# Shaping an antibody against a Listeria thioredoxin family protein

The surface this antibody covers, on a thioredoxin family protein from Listeria, is made of two loops and the helical stretches beside them. Arginines and lysines give it a positive character, while an isoleucine and several valines form a small hydrophobic patch.

Target sequence: MREITNIQMKQILSDKKTGYVYVGRPSCPDCDPFQKKLRNALKETDRQGYYYNTDAARKADKNYTEIIKQMNVRVVPTLIYFTRGLETDRYKGDLDDTNQIKEWLQKQK

Starting antibody Fv: VH: QVQLVQSGAEVKKPGASVKVSCKAFGYTFTDYGIHWVRQAPGQGLEWVGWIDTYSGSTRYAQKFQGRVTMTRDTSISTAYMELSRLRSDDTAVYYCARNLDGFLYDPLAYWGQGTMVTVSS VL: DIQMTQSPSSVSASVGDRVTIACQASQSVYDYLNWYQQRPGKAPQLLIYKATELHSGVPSRFSGSGSGTDFTLTINSLQPEDFATYYCQQGVSLPFTFGGGTKLEIK

The predicted pose of the binder on its target:
């Protein structure tokens, strides 16, 4: 996964980009195990995603919460698929089940 | 101008249930979640749980899992916390609180006035 | 769960004094550390967030410092309205946990 900045996350939204965005932070205990499973699932399905690190985002700009609000992210970890700058699906499966993560990745168009 | 107004004090017997309401004013209710925090008399603060007012999704502290239910009614901008199988050590002031911004982990910037729940035989 | 330990549990001070309150987390909470003031019979009020940021309307005599596990709230030139109980709280992970509180009594 490629880690992205506040500016790059805004560009995904404004430039109508398509792709997977993982929203998480190293300081979240649930995030590290999920992130490892997601990296493996992306590799095994030959897919690439972006990592919006909210620890880094918060440190860089106190107004990062406007981006979080626009993405409708209330909790971490969160995994979203964007189509042309709009959310078209969000992962709601078991965070500990790599097969569910792979299946979710593979059904996005 | 953000304001959270809670329902009035309750006196309950052990084994009963209580439902506390929290009505929001001065902002778009579904843009911010609601936390519930309690304070036993003369004691500190204890987090009970949270509800995403947009989706209705909830998170509860493990000690309340199975006894607490948090709901909301978006048509009247009101959050609810119901606690069942009450015991005397559930006697506390129950606060609702809203985050500063929309993220669950943001600080608790706005608080209701509190609702005293007394559980006694 | 992350345990938050405050010290002292209470303090008596005079108007004009400088007061410090310590908060220690059982593991790193980074800068996800908030301070609340609670006056008798009132709801808590947000005082400081992100360890050092004053909430809107909070007087500049209040300051916060620290990161990781060790945090301090400082009140410079104590005023009569500062009679209250102060709580630290970690917001890094659920459940949110609070310190046991520090009751500040004005002589």
């Amino acid at each position: 996964m490629r880690e992205i900045t506040n500016i790059q996350m805004k560009q995904i939204l404004s430039d109508k980009k398509t792709g997977y965005v993982y929203v998480g932070r190293p300081s979240c205990p649930d995030c590290d195990p999920f992130q490892k499973k997601l990296r493996n699932a992306l590799k095994e399905t030959d897919r690439q995603g972006y990592y919006y690190n909210t620890d880094a985002a918060r440190k860089a700009d106190k107004n990062y919460t406007e981006i979080i609000k626009q993405m409708n992210v209330r909790v971490v970890p969160t995994l979203i698929y964007f189509t042309r700058g709009l959310e078209t699906d969000r992962y709601k499966g078991d965070l500990d089940d790599t097969n569910q993560i792979k299946e979710w990745l593979q059904k996005q168009k | 101008q953000v304001q959270l107004v809670q329902s009035g004090a309750e006196v309950k017997k052990p084994g009963a249930s209580v439902k506390v309401s929290c009505k929001a004013f001065g902002y778009t209710f579904t843009d911010y979640g609601i936390h519930w925090v309690r304070q036993a008399p003369g004691q500190g603060l204890e987090w009970v749980g949270w509800i995403d007012t947009y989706s209705g999704s909830t998170r509860y502290a493990q000690k309340f899992q199975g006894r607490v239910t948090m709901t909301r009614d978006t048509s009247i901008s009101t959050a609810y916390m119901e606690l069942s199988r009450l015991r005397s050590d559930d006697t506390a002031v129950y606060y609702c609180a809203r985050n500063l911004d929309g993220f669950l982990y943001d600080p608790l910037a706005y608080w209701g006035q509190g609702t005293m729940v007394t559980v006694s035989s | 769960d992350i345990q938050m330990t405050q010290s002292p549990s209470s303090v008596s001070a005079s108007v004009g004094d400088r007061v410090t309150i310590a908060c220690q987390a059982s593991q790193s909470v980074y800068d996800y550390l908030n301070w609340y003031q609670q006056r008798p019979g009132k709801a808590p009020q947000l005082l400081i967030y992100k360890a050092t940021e004053l909430h809107s309307g909070v007087p500049s005599r209040f300051s916060g410092s620290g990161s990781g596990t060790d945090f301090t709230l400082t009140i410079n030139s104590l005023q009569p309205e500062d009679f209250a109980t102060y709580y630290c709280q970690q917001g890094v992970s659920l459940p949110f946990t609070f310190g046991g509180g520090t009751k500040l009594e004005i002589k």

Residues are numbered sequentially along each chain, not by an antibody scheme. Every structure and binding outcome here is computed, and none comes from an experiment.

In the starting model, the heavy chain covers target I68 and the loop from target V73 to V76, largely through CDR-H3. The light chain covers the loop from target R25 to P29 and the helix bearing target D55 and R58. Each variant is built on the current lead, which at first is this starting design.

## 1. Heavy D52→N + heavy F103→L

Heavy D52, in CDR-H2, forms a salt bridge with target R74. Heavy F103, in CDR-H3, lies across target I68, V73, R74, V75 and V76. For this variant, we'd expect binding to be weaker than the starting design's, so it is set aside.

Heavy N52 still touches target R74 but cannot pair with its charge. Heavy L103 reaches target T54 and leaves V75 and V76, and heavy W50 loses its contacts with target R74 and V75. Heavy D31 picks up a salt bridge to target R74, apparently without making up the difference. Either substitution could be responsible.

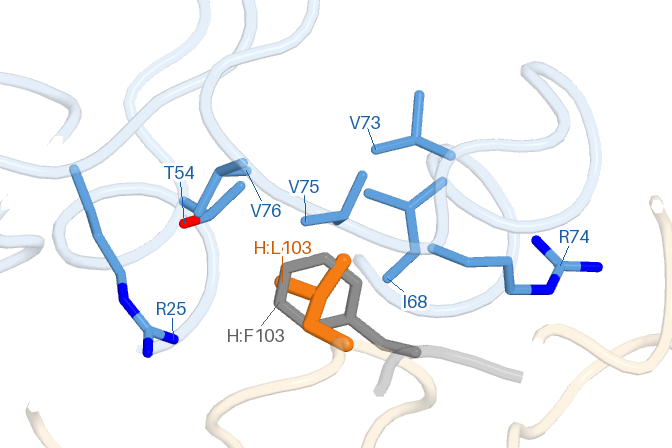
Heavy F103→L near target I68 and V73 to V76, with the old side chain gray, the new one orange and target residues blue. In every panel, a dashed line is a polar contact in that particular model; the text follows the consensus of the predictions, so the two can differ.

## 2. Light G91→S

Light G91, in CDR-L3, has no consistent contact with the target. The substitution yields a binder predicted to grip more firmly than the starting design, and it becomes the current lead.

Serine makes no consistent contact either, so the contacts don't explain the gain. Replacing a flexible glycine may help the loop hold its shape.

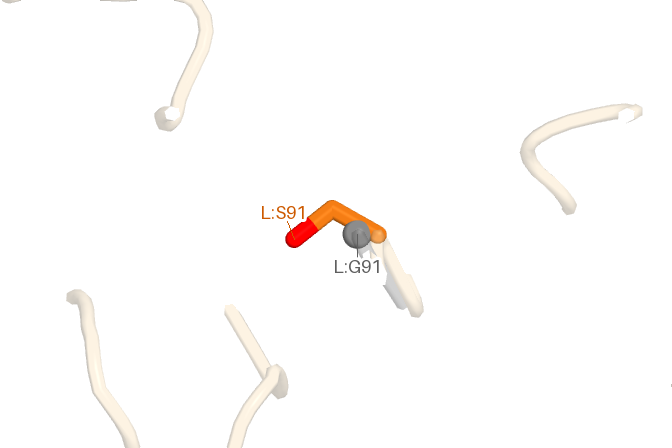
Light G91→S, with no target residue near enough to be drawn.

## 3. Heavy F103→L + heavy L104→I

Heavy F103 covers the hydrophobic patch. Its neighbor L104 rests on target V75 and forms a backbone-to-backbone hydrogen bond with target R74. Computed against the current lead, the outcome is positive for binding, and both substitutions carry forward.

Heavy L103 touches target I68, V73 and R74, a smaller footprint than the ring's. Heavy I104 keeps the leucine's contacts, and heavy D52 gains packing against target R74. The aliphatic pair may fit this target loop better, though neither can take the credit alone. Leucine at heavy 103 is evidently acceptable here, which casts some suspicion on heavy D52→N in variant 1.

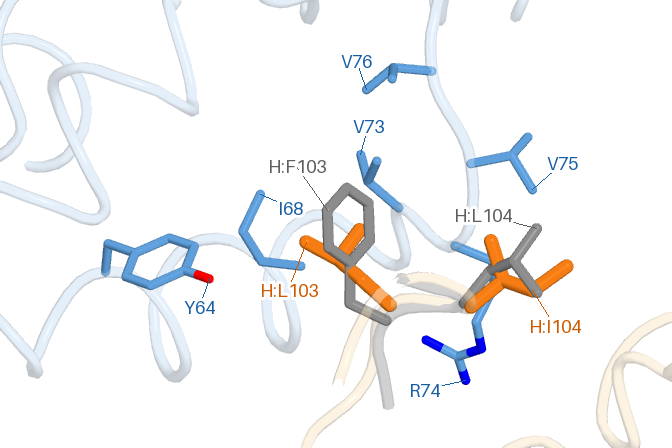
Heavy F103→L + heavy L104→I beside target Y64, I68 and V73 to V76.

## 4. Heavy Y54→D

Heavy Y54, in CDR-H2, only grazes target N72 and R74. The binder with aspartate here is predicted to outbind the current lead, and takes its place.

Heavy D54 forms a hydrogen bond with target N72. A short polar side chain probably makes better use of this spot than a loosely engaged ring, and its negative charge may suit the nearby target R74.

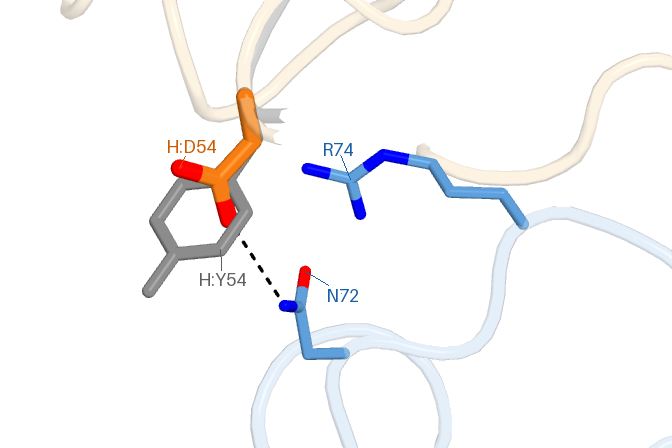
Heavy Y54→D with target N72 and R74.

## 5. Heavy G102→I

Heavy G102, in CDR-H3, makes only glancing contact with target V73 and R74. For the isoleucine variant, we'd expect binding on par with the current lead's, and the lead stays.

Heavy I102 nestles against target I68, K69, N72 and R74, and heavy Y32 gains a hydrogen bond to target K69. Meanwhile, heavy D31 loses a salt bridge to target K69 and a backbone hydrogen bond to target R74. The gains and losses may cancel.

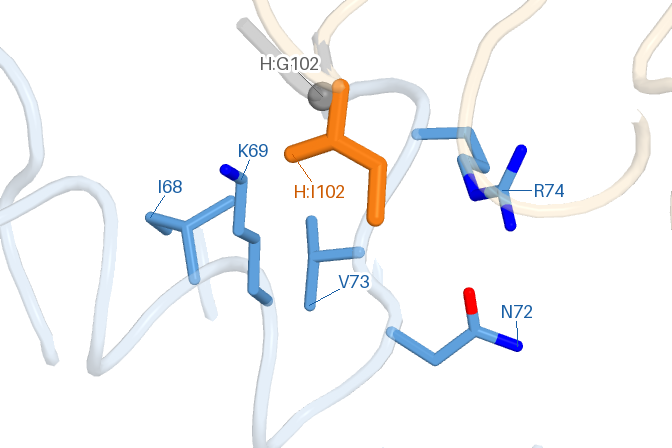
Heavy G102→I among target I68, K69, N72, V73 and R74.

## 6. Light D31→G

Light D31, in CDR-L1, forms a salt bridge with target R58. Glycine yields a binder predicted to grip far less firmly than the current lead, so the aspartate stays.

Light G31 hardly reaches the arginine. The lost charge pair is the likeliest cause, although glycine could also loosen the loop.

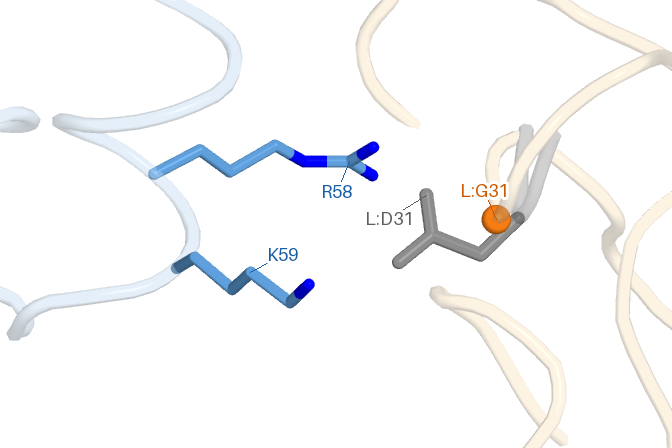
Light D31→G beside target R58 and K59.

## 7. Light D31→Q + light Y32→W

Light D31 pairs with target R58, while light Y32 lies against target R25 and R58 and hydrogen bonds to target D55. The computed outcome against the current lead is strongly negative for binding, and the pair is dropped.

The model cannot place this variant reliably, so there are no new contacts to read. Chemically, glutamine lacks the negative charge, and tryptophan is bulkier than tyrosine and has no hydroxyl. Either could upset the fit around target R58.

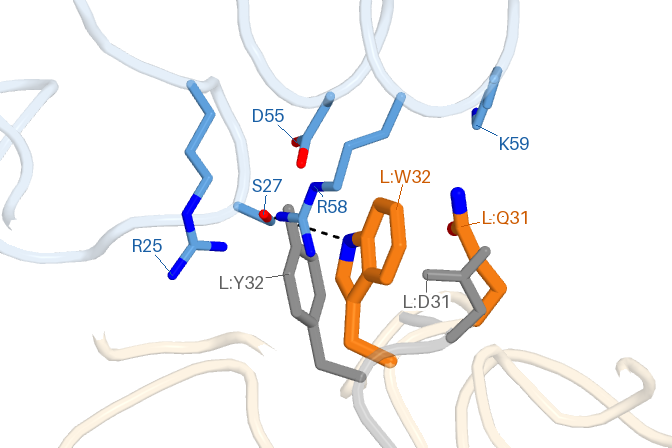
Light D31→Q + light Y32→W near target R25, D55 and R58.

## 8. Light Y30→F

Light Y30, also in CDR-L1, leans on target S27. In the prediction, the binder with phenylalanine matches the current lead, which is retained.

Light F30 makes the same contact, suggesting that the hydroxyl contributes little at this position.

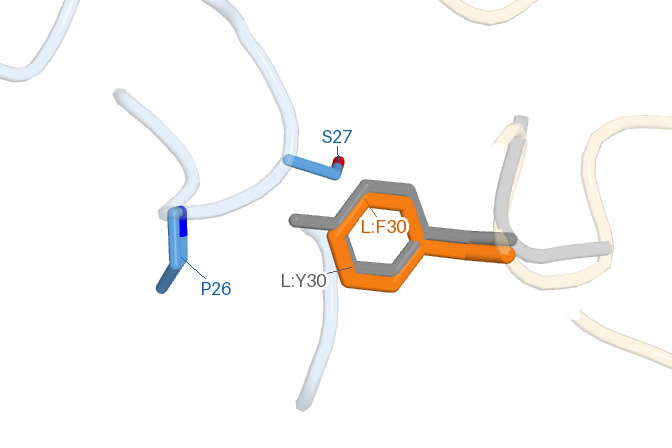
Light Y30→F next to target P26 and S27.

## 9. Heavy I104→Q + light D31→Y

Heavy I104 touches target V75 and bonds to the backbone of target R74, and light D31 supplies the salt bridge to target R58. For this variant, we'd expect much weaker binding than the current lead's, and neither substitution is kept.

Its position on the target is too uncertain to interpret. Losing the light-chain aspartate may be enough, as in variant 6. A polar glutamine against the target's valine could add to the cost, but that effect is not isolated.

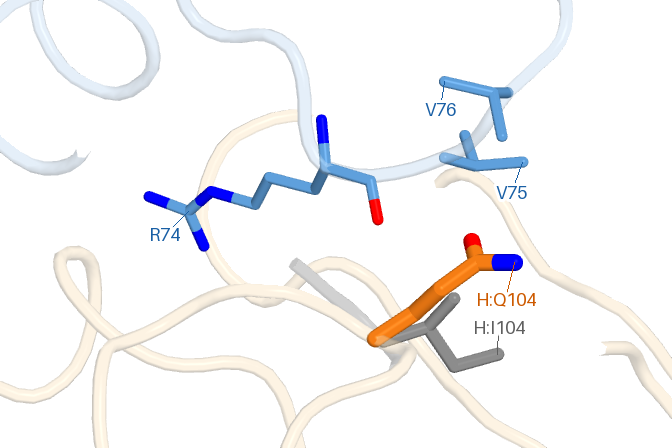
Heavy I104→Q with target R74, V75 and V76.

## 10. Light K50→Y

Light K50, in CDR-L2, lies along target R58 and hydrogen bonds to its backbone, bringing two positive charges close together. Tyrosine yields a binder expected to grip about as firmly as the current lead, so the lysine remains.

Light Y50 still touches target R58, without the repulsion or the hydrogen bond. Heavy D101 gains a hydrogen bond to target T65, and light E53 a salt bridge to target K62. However, heavy D54 loses its bond to target N72, and light Y32 its packing against target R58. It looks like an even trade.

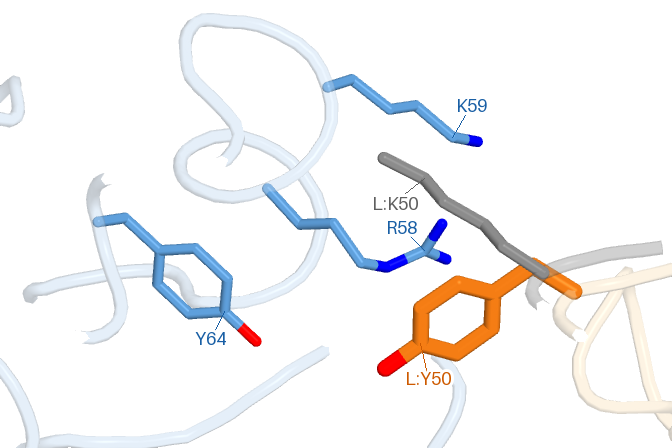
Light K50→Y near target R58, K59 and Y64.

## 11. Heavy D101→S + heavy Y105→A

In CDR-H3, heavy D101 touches target T65. Heavy Y105 sits against target R25, V75 and V76 and hydrogen bonds to the V76 backbone. Computed against the current lead, the result is negative for binding, and the variant is discarded.

Heavy S101 only skims target T65, and heavy A105 scarcely meets target R25, although heavy L103 gains contact with target V75. Removing the tyrosine sacrifices both packing and a hydrogen bond, making it the likelier cause, but the pair cannot settle that.

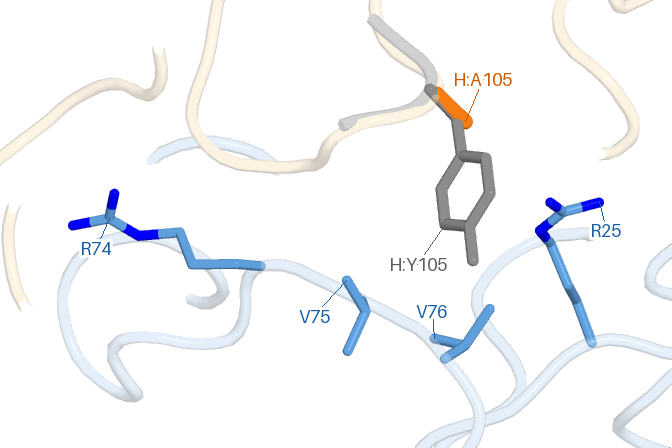
Heavy Y105→A with target R25, R74, V75 and V76.

## 12. Heavy D101→G + heavy G102→I

Heavy D101 rests on target T65, and heavy G102 brushes target V73 and R74. The binder with both substitutions is modelled to outbind the current lead, and replaces it.

Heavy G101 has no lasting target contact, while heavy I102 spreads over target I68, K69, N72, V73 and R74. Heavy D31 loses its backbone hydrogen bond to target R74. The same isoleucine made little difference to the same lead in variant 5, so the glycine matters in this pairing. It may give the loop freedom to seat the isoleucine, though its effect alone is untested.

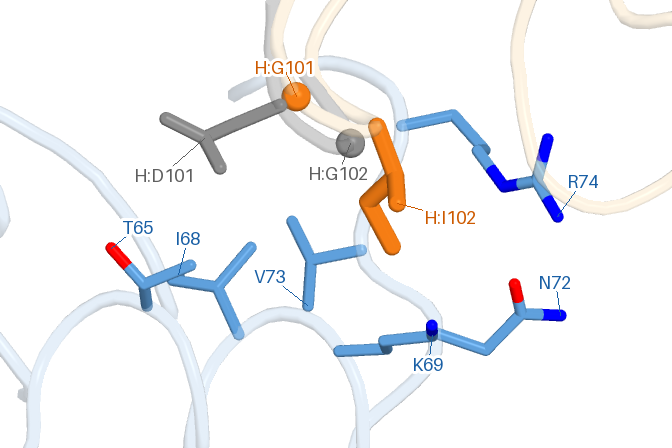
Heavy D101→G + heavy G102→I beside target T65, I68, K69 and N72 to R74.

## 13. Light Y32→L

Light Y32 sets its ring against target R25 and R58 and hydrogen bonds to target D55. For the leucine variant, we'd expect binding to be far weaker than the current lead's, so the tyrosine is kept.

No dependable arrangement of the complex emerges. Leucine offers neither a flat aromatic face for the arginines nor a hydroxyl for the aspartate, which suggests that hydrophobicity alone is not enough here.

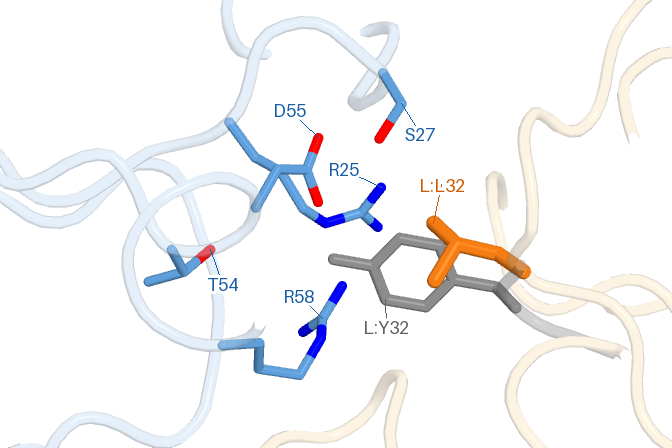
Light Y32→L among target R25, S27, T54, D55 and R58.

## 14. Light Y32→W + light S91→W

Light Y32 engages target R25, D55 and R58, and light S91 now makes faint contact with target R25. Two tryptophans yield a binder predicted to hold the target much less firmly than the current lead, which stands.

The modelled placement is again uncertain. Two large rings may crowd the space near target R25, and the tyrosine hydroxyl is gone. As in variant 7, tryptophan at light 32 arrives with another substitution, so its own share is unknown.

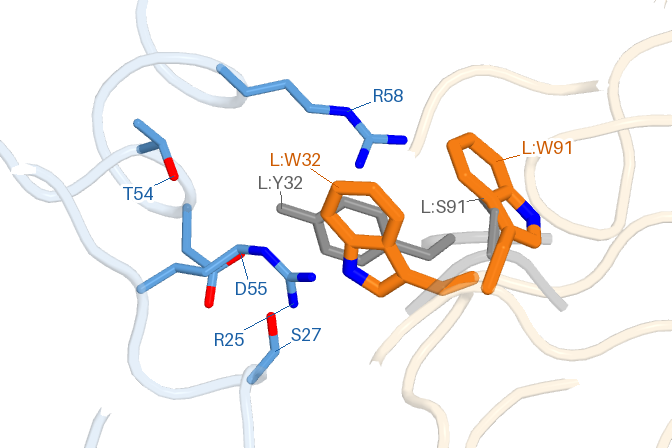
Light Y32→W + light S91→W near target R25, S27, D55 and R58.

## 15. Heavy D31→S

Heavy D31, in CDR-H1, forms a salt bridge with target K69. The computed outcome against the current lead is flat for binding, and the lead is unchanged.

Heavy S31 loses the bridge and only grazes target R74. This charge pair seems to be worth little, perhaps because water can satisfy both partners about as well.

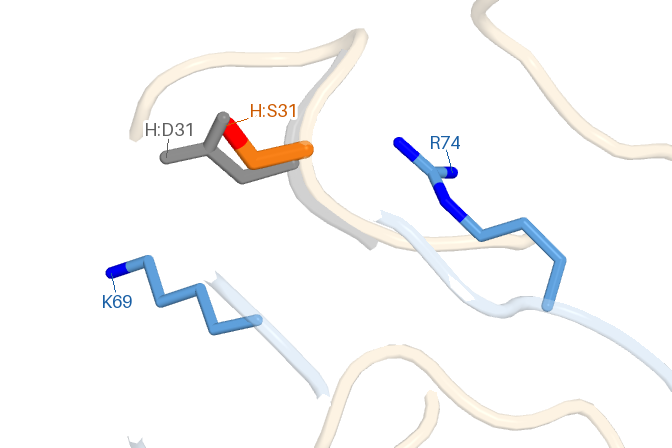
Heavy D31→S with target K69 and R74.

## The final design

Variant 12 is the best design overall, with a confidently modelled interface and predicted binding far stronger than the starting design's. It carries heavy Y54→D + D101→G + G102→I + F103→L + L104→I, together with light G91→S.

Final sequence: VH: QVQLVQSGAEVKKPGASVKVSCKAFGYTFTDYGIHWVRQAPGQGLEWVGWIDTDSGSTRYAQKFQGRVTMTRDTSISTAYMELSRLRSDDTAVYYCARNLGILIYDPLAYWGQGTMVTVSS VL: DIQMTQSPSSVSASVGDRVTIACQASQSVYDYLNWYQQRPGKAPQLLIYKATELHSGVPSRFSGSGSGTDFTLTINSLQPEDFATYYCQQSVSLPFTFGGGTKLEIK

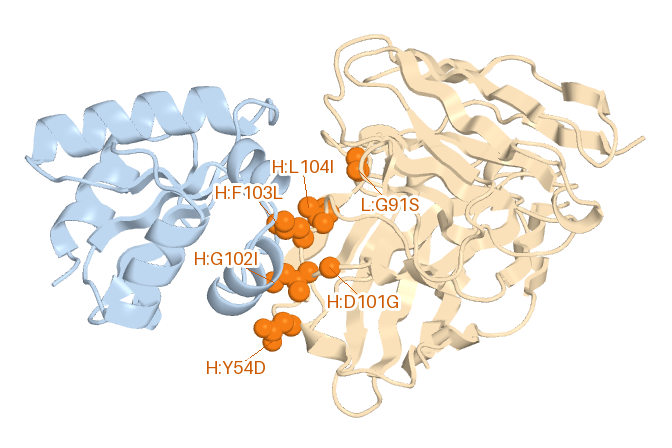
The whole final complex, with the target pale blue, the binder pale orange and side chains that differ from the start as orange spheres.

## What this target wants from a binder

On the light chain, the predictions favor an aspartate at 31 to pair with target R58, and a tyrosine at 32 to meet target R25, D55 and R58. Every variant that replaces either is predicted to bind far more weakly. Serine is preferred to glycine at light 91, while light 30 accepts phenylalanine and light 50 accepts tyrosine.

On the heavy chain, they favor branched hydrophobic side chains at 102 to 104, covering target I68 and V73 to V75, with a glycine before them at 101. Aspartate is preferred to tyrosine at heavy 54, although its hydrogen bond to target N72 is not among the final model's contacts. Heavy D52, paired with target R74, and heavy Y105, bonded to the target V76 backbone, also look worth keeping, though that evidence comes from double substitutions.

The predictions argue against removing the charges that face target R58 and R74, or replacing the tyrosines beside target R25. They also caution against valuing a contact by its type alone: the salt bridge from light D31 appears central, while the one from heavy D31 can go at little predicted cost.